# Mutating a minibinder against a Butyrivibrio ribonuclease P protein

The target is the protein component of Butyrivibrio ribonuclease P, the enzyme that trims the 5′ leader from precursor tRNA. The binding site covers part of its β-sheet and the flanking helices, where hydrophobic side chains lie among many lysines and arginines.

Target sequence: MKSLRKSHEFKNVYNNGRSIADRYLVLYVWENKTQDSYLGISCSKKIGNSVVRHHFARLIREIVRLHEQMFNSGLNIVVVARSASKDADYHTLEDSFLKLMARAHLMQNSEQV

Starting binder: SMKKILKALAEALLKAVNEEGKDEDDEFFDAMREIIEEVLDVLNDDDDEPGWYFFGDDEDDDEDILLAFILGQFRQFRRYVRRRRRQ

The two are predicted to dock like this:
Amino acid sequence: MKSLRKSHEFKNVYNNGRSIADRYLVLYVWENKTQDSYLGISCSKKIGNSVVRHHFARLIREIVRLHEQMFNSGLNIVVVARSASKDADYHTLEDSFLKLMARAHLMQNSEQV
Amino acid sequence: SMKKILKALAEALLKAVNEEGKDEDDEFFDAMREIIEEVLDVLNDDDDEPGWYFFGDDEDDDEDILLAFILGQFRQFRRYVRRRRRQ
Repeated sequence: MKSLRKSHEFKNVYNNGRSIADRYLVLYVWENKTQDSYLGISCSKKIGNSVVRHHFARLIREIVRLHEQMFNSGLNIVVVARSASKDADYHTLEDSFLKLMARAHLMQNSEQV
Repeated sequence: SMKKILKALAEALLKAVNEEGKDEDDEFFDAMREIIEEVLDVLNDDDDEPGWYFFGDDEDDDEDILLAFILGQFRQFRRYVRRRRRQ
């Protein structure tokens, strides 16, 4: 997925999208009517210092990179850390993100076997 | 100032979230309350450093994105409350 870059791109997600949350994350999702998908990541300074914040962002990018073939196309997603993410590991955040995507019906699972 | 406007908006939303969620254990209200309280804590901080980070933004002012974030929370809140009241 490509990165969200401009304030209006974040604005479109927040204004037009929907949100879903669990203990660790809030996802804001907007279906952009294109084939391209975009990822933004956000957190407050309360999650930790610059090292901790960039570590969180790196974990989310890795989760998305490894699973994005399973997502519906044309999604603008902003992932917001809740305070519980401060000490969460990759596996915890992965379970959270994928469960939220599934609960929001954003996963490609219509293929027949 | 922009910061004063952002505080007023966040305070108004926090009040609304607290009123609608005061008698319920609801993940949406819990998450929104936490996020807005963190926004207010950052805005009330006396330092000049950014308090809320938007990774992927390399050209825009953090206050513009934060404004959009707060206004989006109002929209999410109204939509959620309207949906709940329909039962």

All structures and binding effects described here were predicted by computation, and none was measured. Each step mutated the best design so far, called the parent, and was compared with it.

## Step 1: D57V

Binder Asp57, in the loop after the strand, only grazed target Leu4, Arg5 and Phe10. With valine there, the design ranked far better and became the parent. Val57 rested against target Phe10, while binder Phe55 and Asp61 gained contacts with target Cys43 and Ser7, respectively. A small hydrophobic group probably suited the aromatic ring better than a carboxylate did.

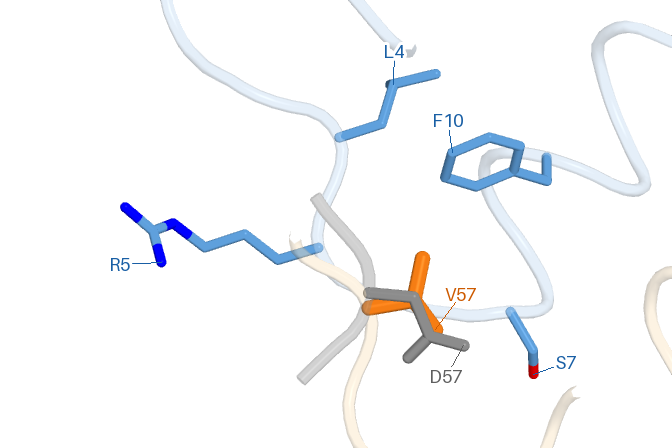
D57V near target Leu4, Arg5, Ser7 and Phe10, with the old side chain gray, the new one orange and target residues blue. Here and below, any dashes link polar atoms that lie close in one sampled model; the text goes by what most predictions agree on, which may be fewer bonds.

## Step 2: A31N/Q73L/F74K

Ala31, in binder helix 2, touched target Arg82. In helix 3, Gln73 hydrogen-bonded to target Tyr28, and Phe74 had no lasting partner. The ranking hardly moved, so the parent stayed. Asn31 hydrogen-bonded to target Arg82 and the Ala21 backbone, Leu73 held Tyr28 through its own backbone, and Lys74 remained unengaged. Losses elsewhere, including binder Glu27's salt bridge to Arg82, may have offset the gains.

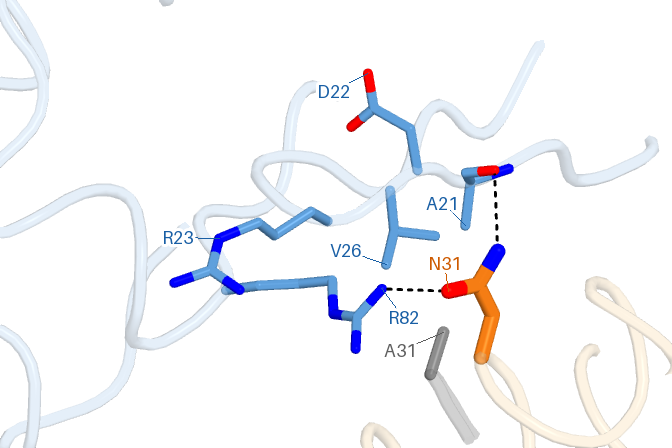
A31N with target Ala21, Asp22 and Arg82.

## Step 3: I35V/W52H/F69I

Ile35 in binder helix 2 brushed target Val26, Val80 and Ala81. The strand's Trp52 lay against target Cys43 and Ser44, and helix 3's Phe69 against target Tyr14 and Tyr28. This variant ranked far worse and was dropped. It could not be placed reliably on the target. Shrinking three side chains plausibly removed too much packing, though their effects could not be separated.

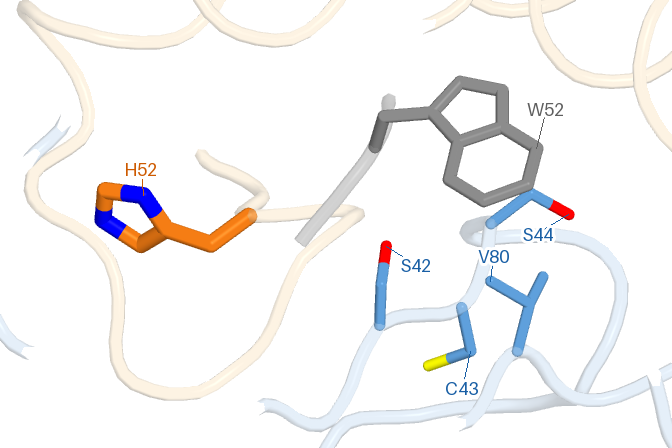
W52H overlaid on the parent's pose, beside target Ser42, Cys43, Ser44 and Val80.

## Step 4: F55E/D64E/R79P

Phe55, on the binder's strand, paired with the backbone of target Ile41 and nestled among Ile41, Cys43, Arg53, His54 and Ala57. In binder helix 3, Asp64 formed a salt bridge with target Lys11, and Arg79 hydrogen-bonded to the target's Gly17 backbone. The combination was computed to be strongly unfavorable and was discarded.

Glu55 kept the pairing and bridged to target Arg61, but gave up most of the ring's packing. Glu64 retained Lys11, whereas Pro79 lost contact. Both the missing ring and a helix-disrupting proline may have contributed.

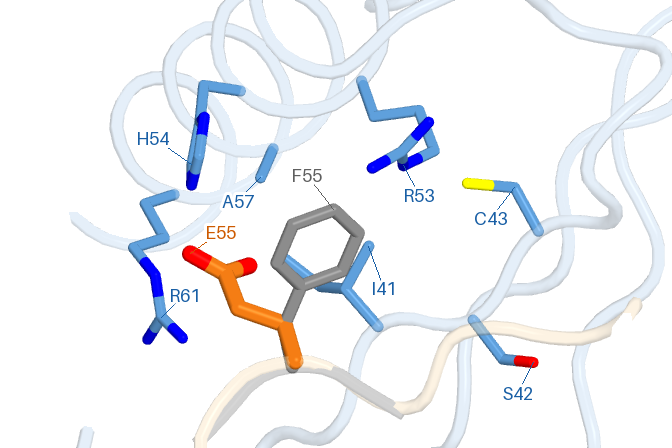
F55E among target Ile41, Cys43, Arg53, His54, Ala57 and Arg61.

## Step 5: F69Y

Binder Phe69 sat against target Tyr14 and Tyr28. Adding a hydroxyl made the design rank worse, and the parent was retained. Tyr69 kept both partners and reached target Val80, but binder Glu27 and Ala31 let go of target Arg82. Accommodating a polar group in this patch may have shifted the binder.

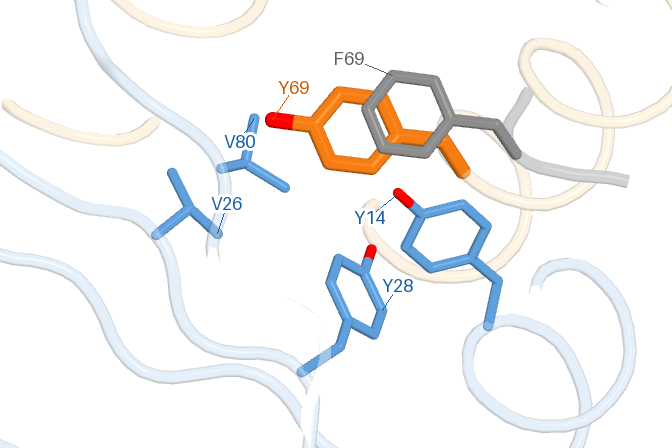
F69Y with target Tyr14, Val26, Tyr28 and Val80.

## Step 6: A31R/D61Y/I65Y

Binder Ala31 touched target Arg82, loop residue Asp61 touched target Ser7, and Ile65 in helix 3 leaned on target Ser7 and Phe10. The modelled interface improved, and all three mutations joined D57V in the parent.

Arg31 hydrogen-bonded to target Ser19 and stretched across Ala21, Val26 and Arg82. Tyr65 kept isoleucine's partners, added target Arg5 and Lys6, and hydrogen-bonded to the Arg5 backbone. Binder Asp58 gained salt bridges to those same basic residues. Tyr61 made no persistent contact, so the longer reach at positions 31 and 65 seemed the likelier explanation, although this step isolated neither.

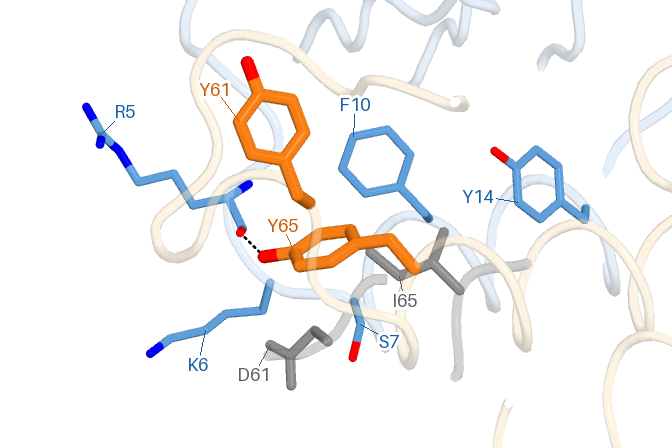
I65Y and D61Y with target Arg5, Lys6, Ser7, Phe10 and Tyr14.

## Step 7: E24L/E49D/F55E

Binder loop residues Glu24 and Glu49 had no regular partners, while Phe55 filled its site between target Ile41 and His54. These mutations were predicted to destabilize the complex greatly and were not kept. Leu24 stayed unengaged, and Asp49 only skimmed target Lys45 and Arg53. Glu55 lost the packing against target Cys43, Arg53 and His54, probably the main cost.

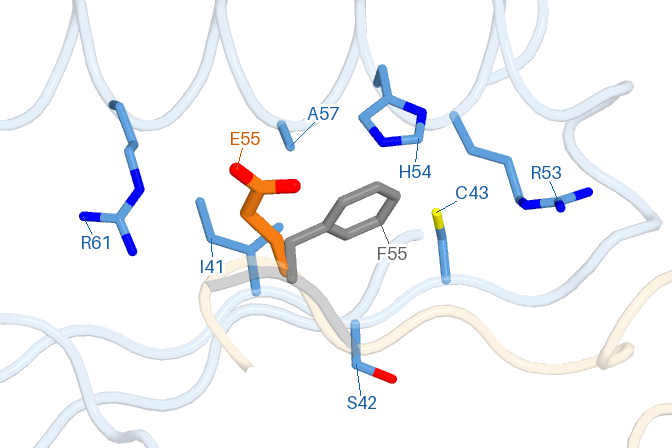
F55E beside target Ile41, Cys43, Arg53, His54 and Ala57.

## Step 8: D64L

In this parent, binder Asp64 made only glancing contact with target Ser7. Leucine ranked far worse, so aspartate stayed. Leu64 was just as peripheral, and its own contacts did not explain the result. Binder Trp52 and Tyr53 lost hydrogen bonds to target Ser42, suggesting an indirect effect on the strand.

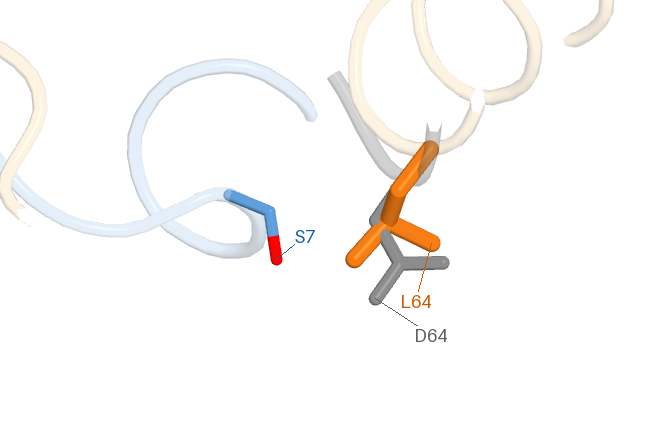
D64L near target Ser7.

## Step 9: F69Y

Binder Phe69 still lay against target Tyr14 and Tyr28, now with Tyr65 one turn away on its own helix. With tyrosine at 69, the modelled interface deteriorated sharply, and the mutation was dropped. Tyr69 held no consistent target contact, again suggesting that the hydroxyl was hard to accommodate.

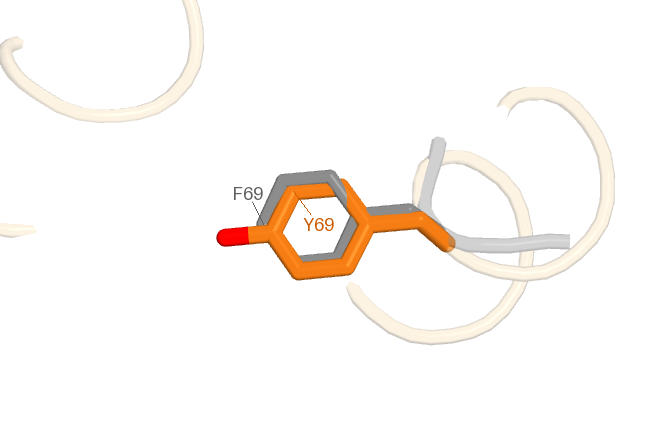
F69Y with the parent overlaid on the new pose and no target residue near enough to draw.

## Step 10: F55E

Binder Phe55 contacted target Ile41, Cys43, Arg53, His54 and Ala57. On its own, glutamate was computed to be highly unfavorable, leaving the parent unchanged. Backbone pairing with Ile41 survived and a salt bridge to target Arg61 appeared, but the ring's other partners were lost. The charge pair apparently could not replace aromatic packing, even on so basic a target.

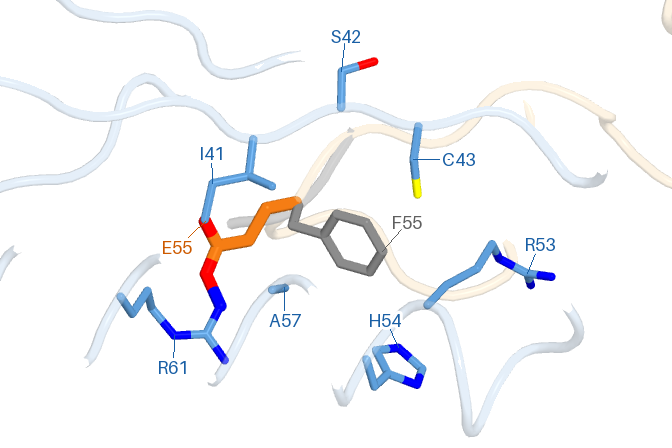
F55E with target Ile41, His54, Ala57 and Arg61.

## Step 11: F55E/D64E/Q76D

Binder Phe55 occupied the same site, and Asp64 grazed target Ser7. Gln76, in helix 3, hydrogen-bonded to target Ser19 and the Tyr14 and Gly17 backbones, and touched Tyr28. The variant ranked far worse and was set aside. No dependable binding geometry emerged. F55E alone had caused a large drop, so the cost of the other mutations remained unknown.

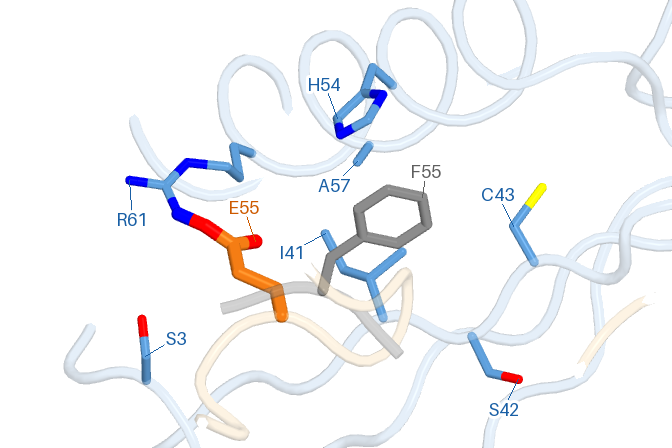
F55E near target Ile41, Cys43, His54, Ala57 and Arg61.

## Step 12: Q73L

Binder Gln73 hydrogen-bonded to target Tyr28. Leucine was predicted to destabilize the complex severely and was not adopted. The binder's placement became uncertain, perhaps for want of the polar amide. The same mutation had been tolerated in step 2, so its cost seemed to depend on the surrounding sequence.

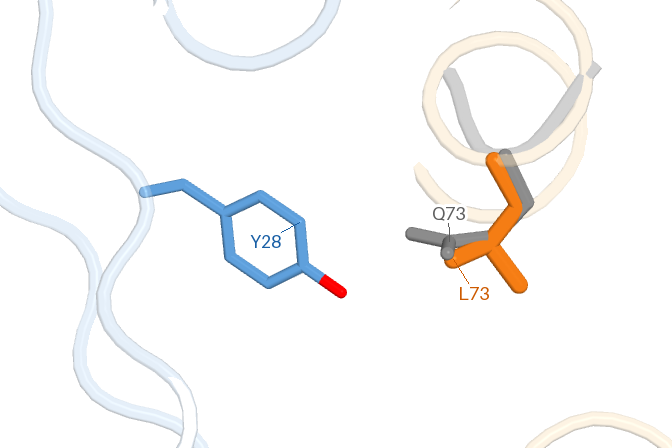
Q73L overlaid on the parent's pose, next to target Tyr28.

## Step 13: I36L/Y61E/F69Y

Neither Ile36 in binder helix 2 nor loop residue Tyr61 had a stable target partner, while Phe69 met target Tyr14 and Tyr28. The design ranked far below the parent, which stayed. The model was too uncertain for contacts to be read. Given step 9, F69Y could have accounted for the drop.

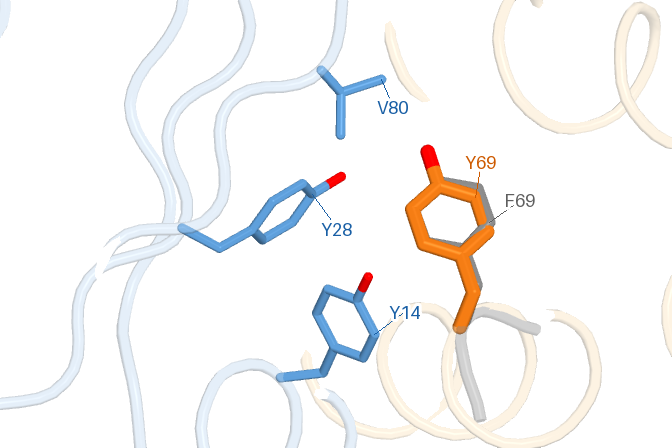
F69Y superimposed on the parent's pose, with target Tyr14, Tyr28 and Val80.

## Step 14: R31N

Binder Arg31 hydrogen-bonded to target Ser19 and lay across Ala21, Val26 and Arg82. Asparagine was computed to be unfavorable, so arginine remained. Asn31 hydrogen-bonded to target Arg82 and the Ala21 backbone, as in step 2, but no longer reached Ser19 or Val26. This suggested that arginine's length had contributed to the gain in step 6.

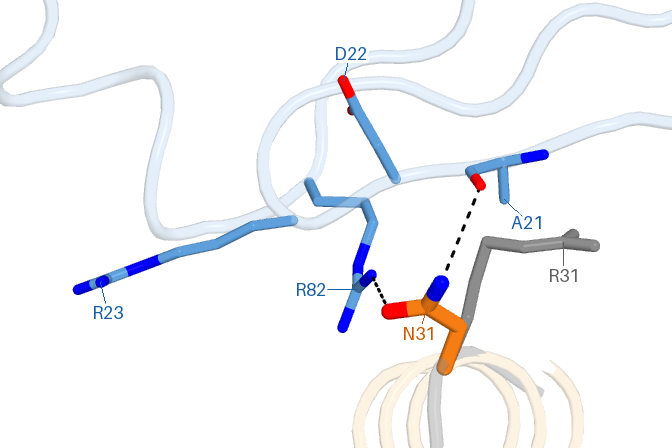
R31N with the parent overlaid on the new pose, near target Ala21, Asp22, Arg23 and Arg82.

## Step 15: G21A/W52V/D64E

Gly21 in binder helix 1 had no lasting target contact, and Asp64 brushed target Ser7. Binder Trp52 hydrogen-bonded to target Ser42 and covered Cys43 and Ser44. Ranking far worse, the variant was discarded. It gave no trustworthy pose. As in step 3, losing tryptophan was a plausible cause, but that position was never mutated alone.

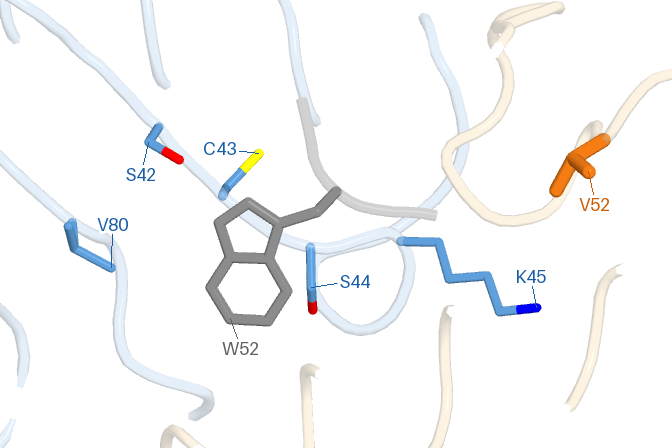
W52V overlaid on the parent's pose, with target Ser42, Cys43, Ser44, Lys45 and Val80.

## Step 16: D45E

Binder Asp45, in the loop before the strand, formed a salt bridge with target Lys45. The modelled interface deteriorated greatly with glutamate, and the parent stood. Glu45 touched Lys45 without the salt bridge, and binder Tyr65 lost its packing against target Arg5. The extra methylene may have misplaced the charge.

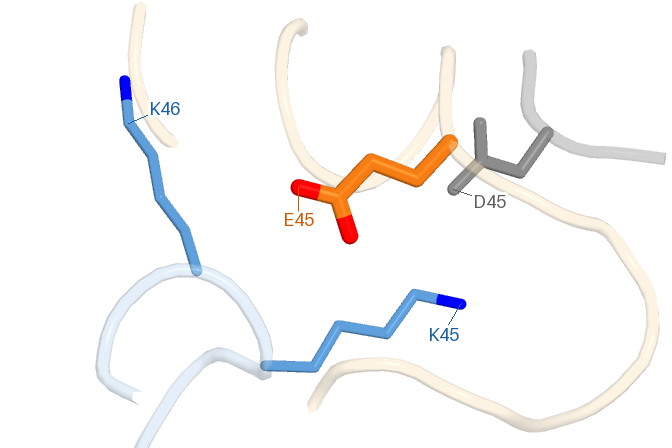
D45E beside target Lys45 and Lys46.

## The resulting design: A31R/D57V/D61Y/I65Y

The best design came from step 6. It ranked far better than the start, and its interface was predicted with confidence.

Final binder: SMKKILKALAEALLKAVNEEGKDEDDEFFDRMREIIEEVLDVLNDDDDEPGWYFFGVDEDYDEDYLLAFILGQFRQFRRYVRRRRRQ

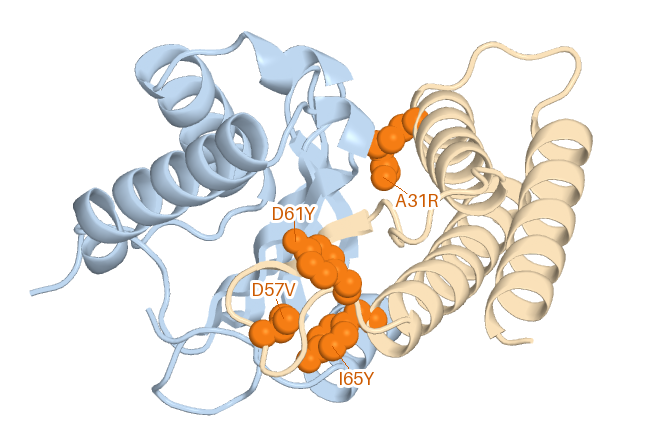
The whole final complex, with the target pale blue, the binder pale orange and side chains that differ from the start as orange spheres.

## What this target wants from a binder

The predictions favored a binder segment, Gly51 to Phe55, that paired with the backbone of target Ile41, Cys43 and Lys45 and carried aromatic side chains. The evidence was strongest for Phe55 and only suggestive for Trp52. Target Phe10 was best served by a small hydrophobic residue at binder position 57, probably helped by tyrosine at 65. Around target Tyr14 and Tyr28, the preferred design used Phe69 for packing and Gln73 and Gln76 for hydrogen bonds, while its long Arg31 reached target Ser19 and Val26.

Acidic binder residues at 34, 41, 45, 47 and 58 met the target's lysines and arginines, but placement appeared to matter as much as charge. The predictions argued against glutamate at 55 or 45, tyrosine at 69, asparagine in place of Arg31 and, in the final background, leucine at 64 or 73.